Interviewer: What surface does this minibinder cover on its target, the ethanolamine utilization protein EutQ from Pseudomonadota?

Target sequence: MRSIRLIKSGSIQSRDRGGAADGTAEISWAISDQDGAVLPCGFGRWHEALCEPKTLTYDEVILVLDGVFGVEASDGTRVEGCPGDVIELCKGATVKYFGTNAKLFFVIN

Starting binder: VKFNILTAFGGSLFELLERLAKALRRANEFDREWLEQYVESMEEVELSPEEKAHARRLLEEARAEVESPFVRRYIERMLEALER

In silico complex, binder last:
Amino acid sequence: MRSIRLIKSGSIQSRDRGGAADGTAEISWAISDQDGAVLPCGFGRWHEALCEPKTLTYDEVILVLDGVFGVEASDGTRVEGCPGDVIELCKGATVKYFGTNAKLFFVIN
Amino acid sequence: VKFNILTAFGGSLFELLERLAKALRRANEFDREWLEQYVESMEEVELSPEEKAHARRLLEEARAEVESPFVRRYIERMLEALER
């Protein structure tokens, strides 16, 4: 059970992500970062939320699935994605995540 | 130059601290990364006496409302950093 597997959507449990002063942010891991996976990944939902800043210790790619999801970086860059858009974040970036009725898929390494 | 999240975004420090205090009330162990980074940032930043007093008041209020021992420990570390 190592070359391929299916992770059923019904087995993916959502949890409060924390880190937002207002609104709510939730994540659910399809492949947990706790098992040493090469490409941890999961889903997120943002409801009028702006998360506390953090500096990334990983690279990240985000596919926006619904609503508006964005990232504000400390270098002054701010991007907002609509469904179908992809956001790339590089290790070492200091960022704040934000979203309005957003759904997204993320992958980190 | 080392990043400091208290000063990196160029906005109002008081607004950032107010948002931090609200976020602490909602934080859990999945927030370890940014909690550590806030502690490190407070250890390195130079704040005026007024800024320290404001930060301390907000952190003490959050500590009183936070039930998580994990989060309370980070609040204590932030308070210790302000006292140096």

Designer: A patch of strands and adjoining loops, one rich in glycine and alanine, which the binder meets with two helices and its own loops. All the structures and binding changes here come from computation, not measurement.

Interviewer: Would I5L+E33D be a gain or a loss for binding?

Designer: A large predicted gain, so this becomes the working design. L5 rests against target P53, as isoleucine did. In helix 2, the shorter D33 keeps the salt bridge to target K54 and now nestles against it, but drops a hydrogen bond to target T57. Nearby, binder D31 gains a salt bridge to target R17. Neither substitution can be credited alone.

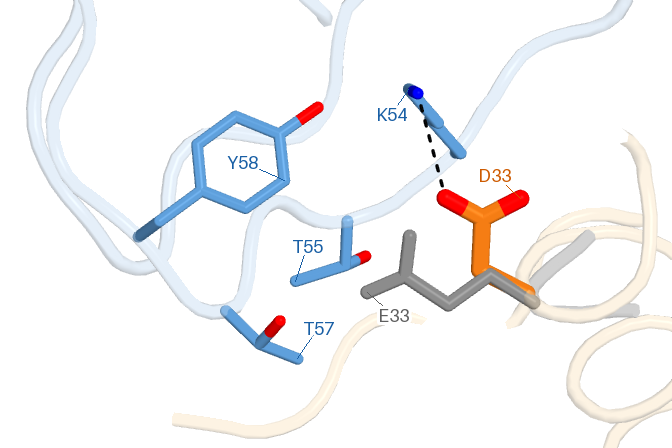
E33D near target K54, T55 and T57, with the old side chain gray, the new one orange and target residues blue. Throughout, dashed lines are the polar contacts of just the one model drawn; only those that persist from model to model count as bonds in the text.

Interviewer: Is L20K+K22I an upgrade over the working design?

Designer: No, it's a steep predicted downgrade. In helix 1, L20 grazes target E52 and K22 lies against target A21. The variant has no reliable placement, so its new contacts are unknown, but losing leucine may disturb the helix's packing.

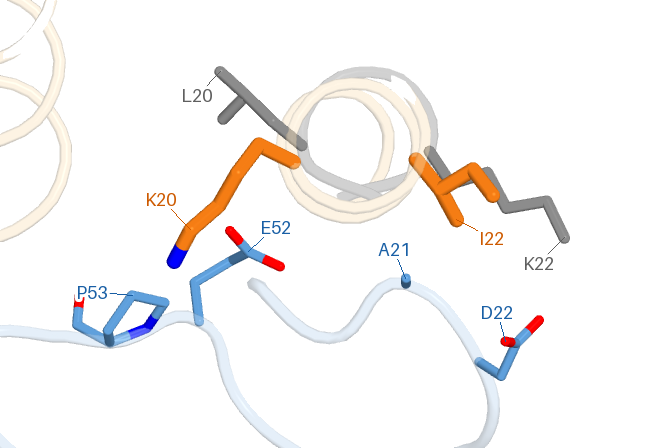
L20K+K22I near target A21, D22 and E52.

Interviewer: Does D31A+Y38R make a better or a worse binder?

Designer: A much worse one in the prediction, with no dependable binding position. D31 pairs with target R17 and bonds to the target's G19 backbone, while Y38 hydrogen-bonds to target E52 and touches target P53. Alanine lacks the carboxylate, and arginine probably cannot replace the ring's fit.

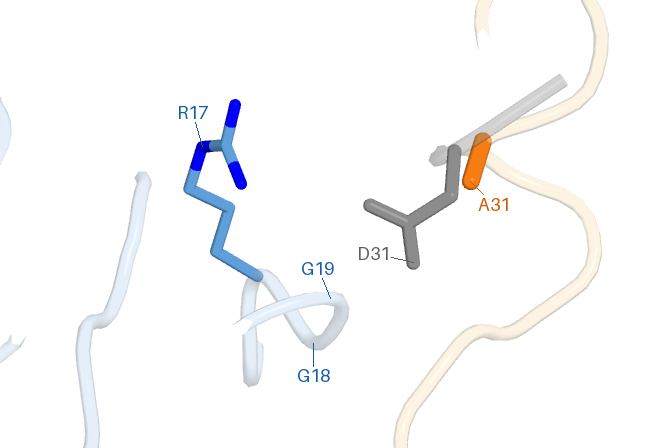
D31A beside target R17, G18 and G19.

Interviewer: Which direction does binding move with F3Y+N28W?

Designer: Sharply downward, as modelled. Both are loop positions: F3 touches target T94, and N28 hydrogen-bonds to the backbone of target D16. Tryptophan may be too bulky to keep that bond, though the new arrangement is uncertain.

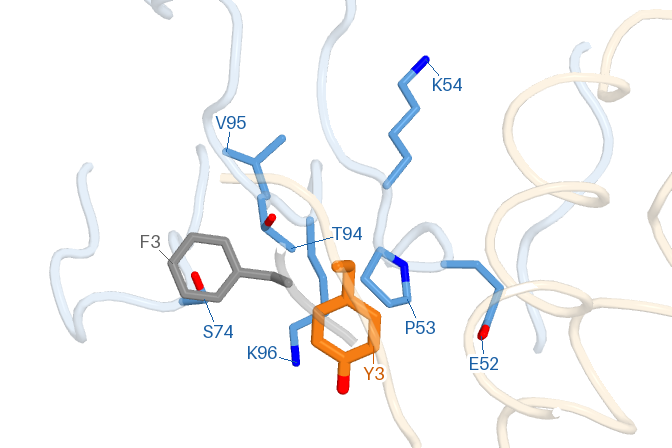
F3Y near target S74, T94 and V95.

Interviewer: How does binding shift, if at all, with R19V+A23Y?

Designer: It's predicted to shift far downward, leaving the docking unresolved. In helix 1, R19 meets target A21, and A23 tucks against target G19, A20 and E52. A space that suits a methyl group probably cannot hold tyrosine.

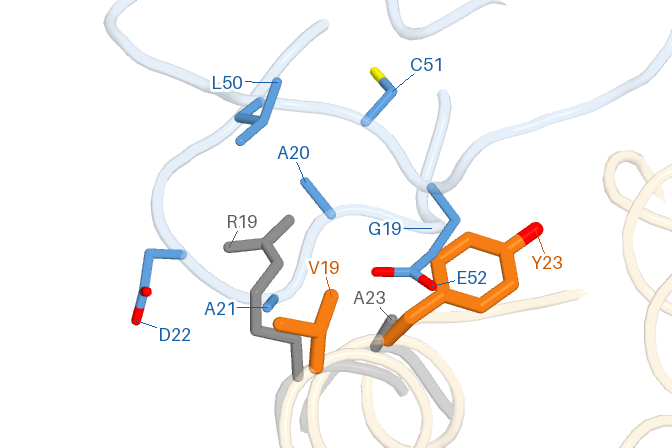
R19V+A23Y near target G19, A20, A21 and E52.

Interviewer: Would A23L+F30G be a gain or a loss?

Designer: A heavy predicted loss, without a trustworthy structure. Leucine may crowd that same small space, while glycine removes the loop ring lying against target R15. Either could be responsible.

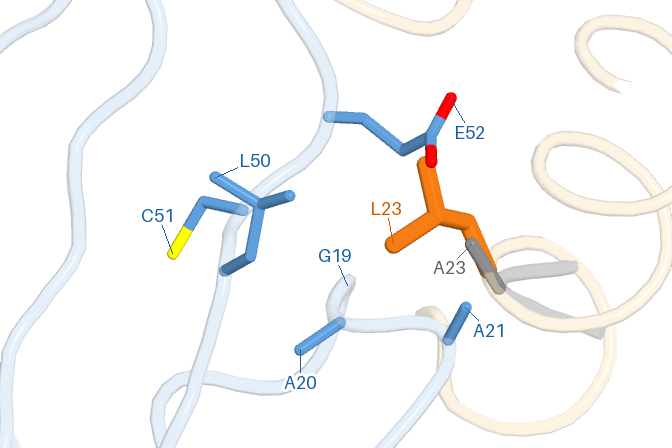
A23L near target G19, A20 and E52.

Interviewer: Is E29H+F30W an upgrade?

Designer: No, a major downgrade is expected. E29 forms a salt bridge with target R15, which F30 also touches. Histidine gives up the negative charge, and the larger ring may fit poorly, but the new contacts cannot be assigned.

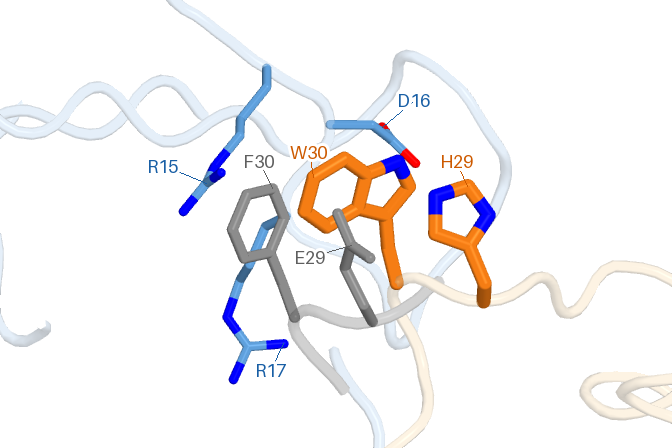
E29H+F30W with target R15, D16 and R17.

Interviewer: Could you assess whether R19Q+L20V makes the binder better or worse?

Designer: Far worse, as computed, with no clear placement. Both side chains shorten, where R19 reaches target A21 and L20 skims target E52. Losing a positive charge near that glutamate may hurt, and valine suits helices less than leucine does.

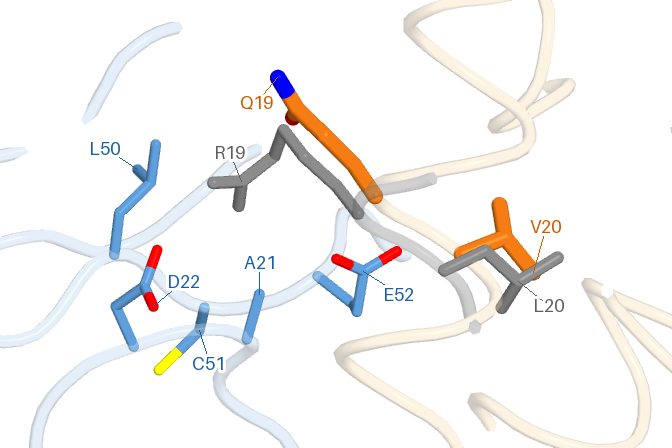
R19Q+L20V near target A21, D22 and E52.

Interviewer: Which way does binding go with F9N+R26A?

Designer: Steeply downward in the prediction, and the complex becomes uncertain. F9, in a loop, sits among target P53, E72, A73, S74, T94, V95 and K96. R26, in helix 1, hydrogen-bonds to the backbone of target G23. Small, polar asparagine probably cannot fill the ring's place, and alanine offers no side-chain hydrogen bond.

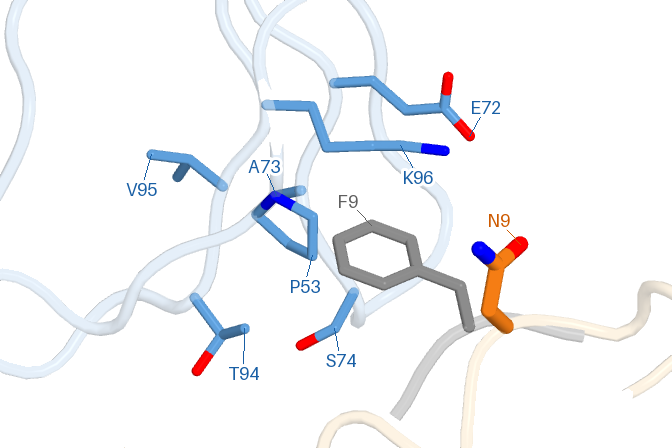
F9N among target P53, S74, T94 and K96.

Interviewer: Can you tell me how binding shifts with K2R+F3P?

Designer: It's predicted to shift upward, and both substitutions join the working design. K2 has no steady target contact, whereas R2 lies against target T55. P3 trades phenylalanine's contact with target T94 for light brushes with target T55, S74 and T94. Arginine's reach or a stiffer loop may help. Elsewhere, binder R26 regains a hydrogen bond to the target's A21 backbone, while binder W34 loses contact with target K54.

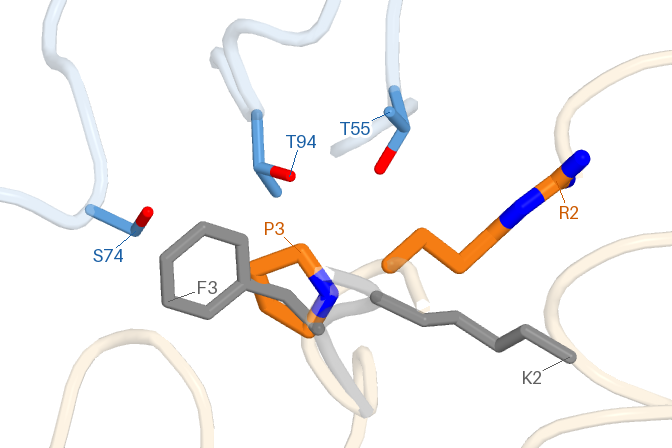
K2R+F3P beside target T55, S74 and T94.

Interviewer: Is A8S+W34K a gain or a loss against that working design?

Designer: A large computed loss, with no settled binding position. A8 only brushes target S74 and T94, but W34 in helix 2 lies against target G19 and E52. Lysine's charge could suit the glutamate, yet probably cannot replace a broad, flat ring.

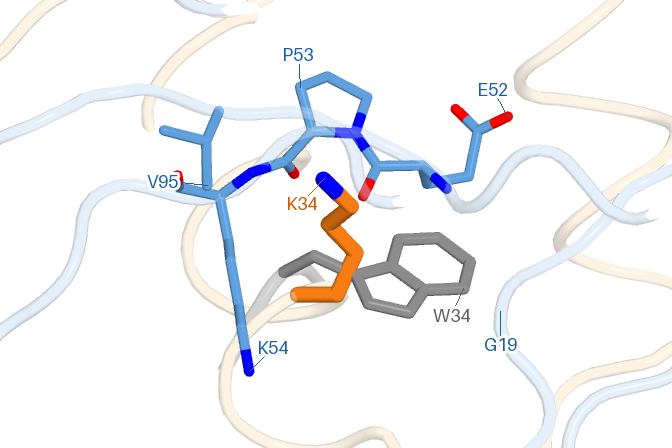
W34K near target G19, E52 and K54.

Interviewer: Does F9W+R19P count as an upgrade?

Designer: No, it's modelled as a severe downgrade, with uncertain geometry. In the working design, R19 forms a salt bridge with target E52. Proline removes that charge and may distort helix 1, while tryptophan may overfill the site F9 occupies.

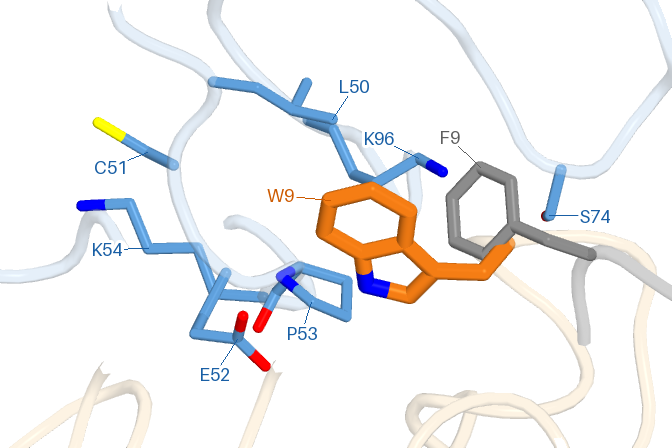
F9W near target P53, S74 and K96.

Interviewer: Is the binder better or worse with R19A+A23K?

Designer: Much worse, by prediction. R19 and A23 both contact target E52, but neither replacement holds a steady contact. The binder shifts, losing R2's contact with target T55 and R26's bonds to the backbone of target A20 and A21. Lysine may simply be too long for position 23.

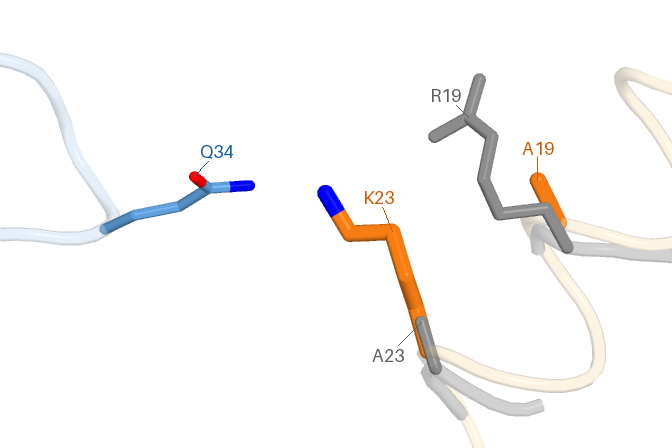
R19A+A23K with target Q34, the old binder overlaid on the new pose.

Interviewer: Where does binding move with P3D+A8L?

Designer: Far downward, as computed, and the variant cannot be placed reliably. P3 and A8 only skim the target around S74 and T94, so their contacts don't explain a drop this large.

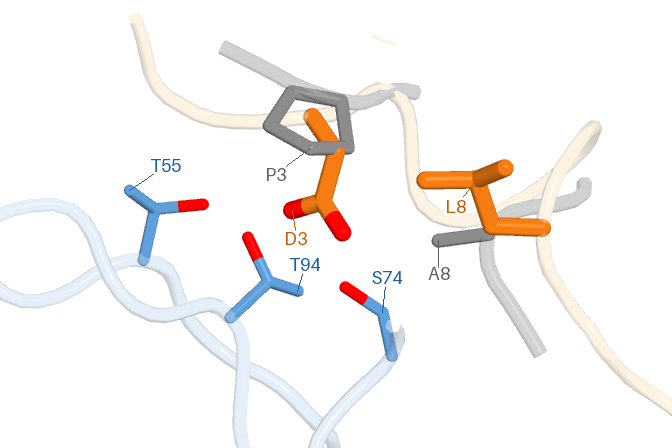
P3D+A8L near target T55, S74 and T94.

Interviewer: Does binding shift at all with F9M+L20Y?

Designer: A strong downward shift is predicted, with the new contacts unclear. Methionine is hydrophobic but lacks the flat ring F9 sets against target P53 and V95. Tyrosine may also be awkward where L20 grazes target E52.

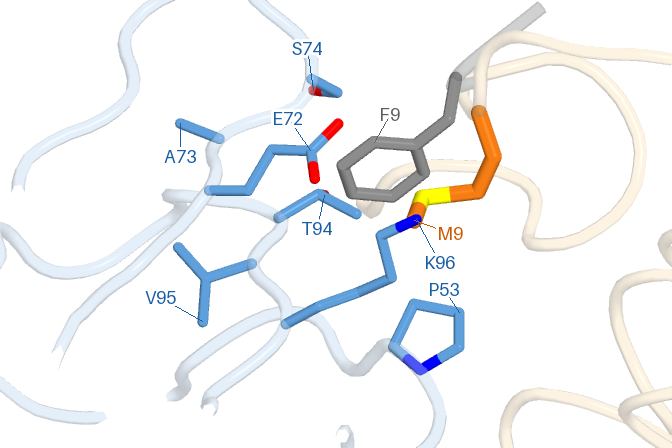
F9M among target P53, S74, V95 and K96.

Interviewer: Would K22Q+D33G bring a gain or a loss?

Designer: A big expected loss, with no convincing arrangement. K22 touches target A21, and D33 pairs with target K54. Glycine cannot make that salt bridge and may loosen helix 2, though glutamine's share is unknown.

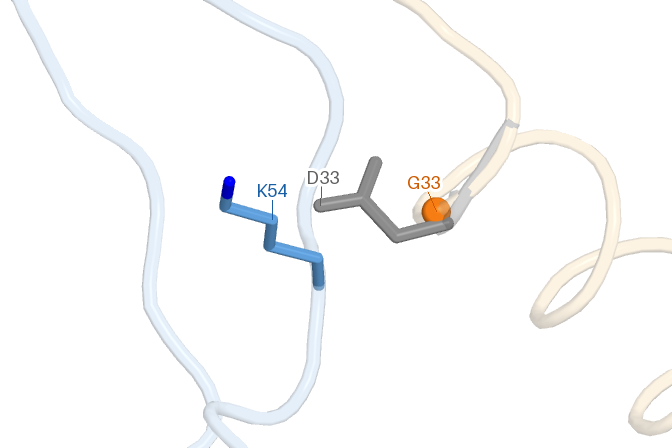
D33G beside target K54.

Interviewer: Is F9T+R19A an upgrade on the working design?

Designer: No, it's a large predicted downgrade, and its placement is doubtful. Threonine probably leaves much of F9's site beside target P53 empty, and alanine cannot reproduce R19's salt bridge to target E52.

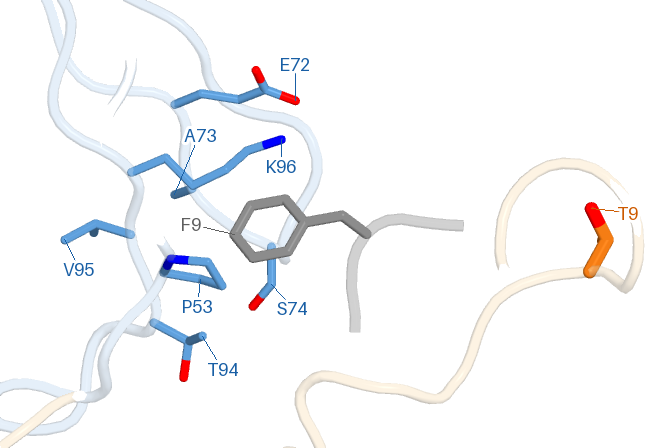
F9T among target P53, E72, T94 and K96.

Interviewer: Does F30A+Y38T give a better or a worse binder?

Designer: A far worse one, as modelled, without a well-defined complex. F30 leans on target R15 and R17, and Y38 on target E52 and P53. Both rings disappear, and threonine is probably too short to keep tyrosine's hydrogen bond to that glutamate.

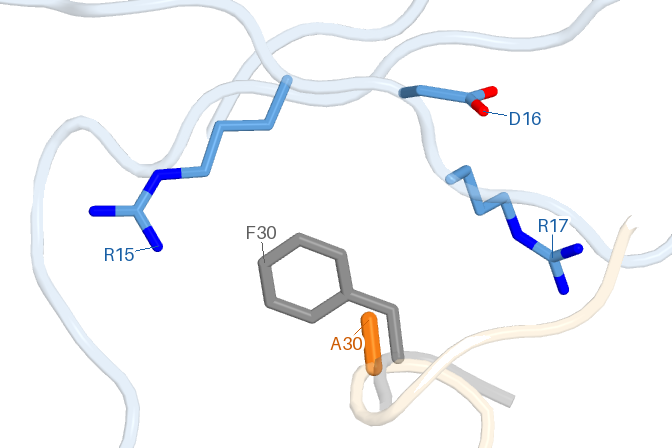
F30A beside target R15, D16 and R17.

Interviewer: Which design ranks best overall?

Designer: The one carrying K2R+F3P+I5L+E33D. It is predicted to bind far better than the start, with a confidently modelled interface.

Its sequence: VRPNLLTAFGGSLFELLERLAKALRRANEFDRDWLEQYVESMEEVELSPEEKAHARRLLEEARAEVESPFVRRYIERMLEALER

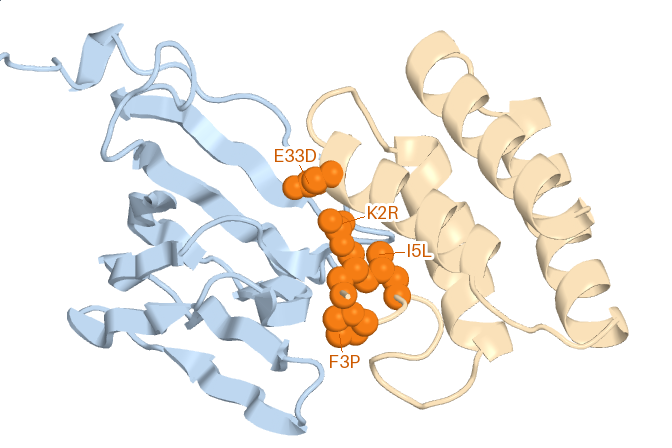
The whole final complex, with the target pale blue, the binder pale orange and side chains that differ from the start as orange spheres.

Interviewer: What does this target want from a binder?

Designer: The predictions favor aromatic rings spread across the site: binder F9 between the target's P53 and T94 to K96 stretch, F30 against target R15 and R17, and W34 and Y38 around target E52. They favor complementary charges too, with binder R19 facing target E52 and D33 facing target K54. The target's glycine-rich loop offers backbone groups, which the binder's polar R26, N28 and D31 meet with hydrogen bonds. Near the binder's amino terminus, the preferred combination is R2, P3 and L5.

The predictions argue against enlarging A23, replacing the rings at 9, 30, 34 and 38, or stripping away those polar partners. Substitutions at L20 and K22 also accompany large predicted losses, despite their modest contacts. Since every variant changes two positions, each single-position preference remains an inference.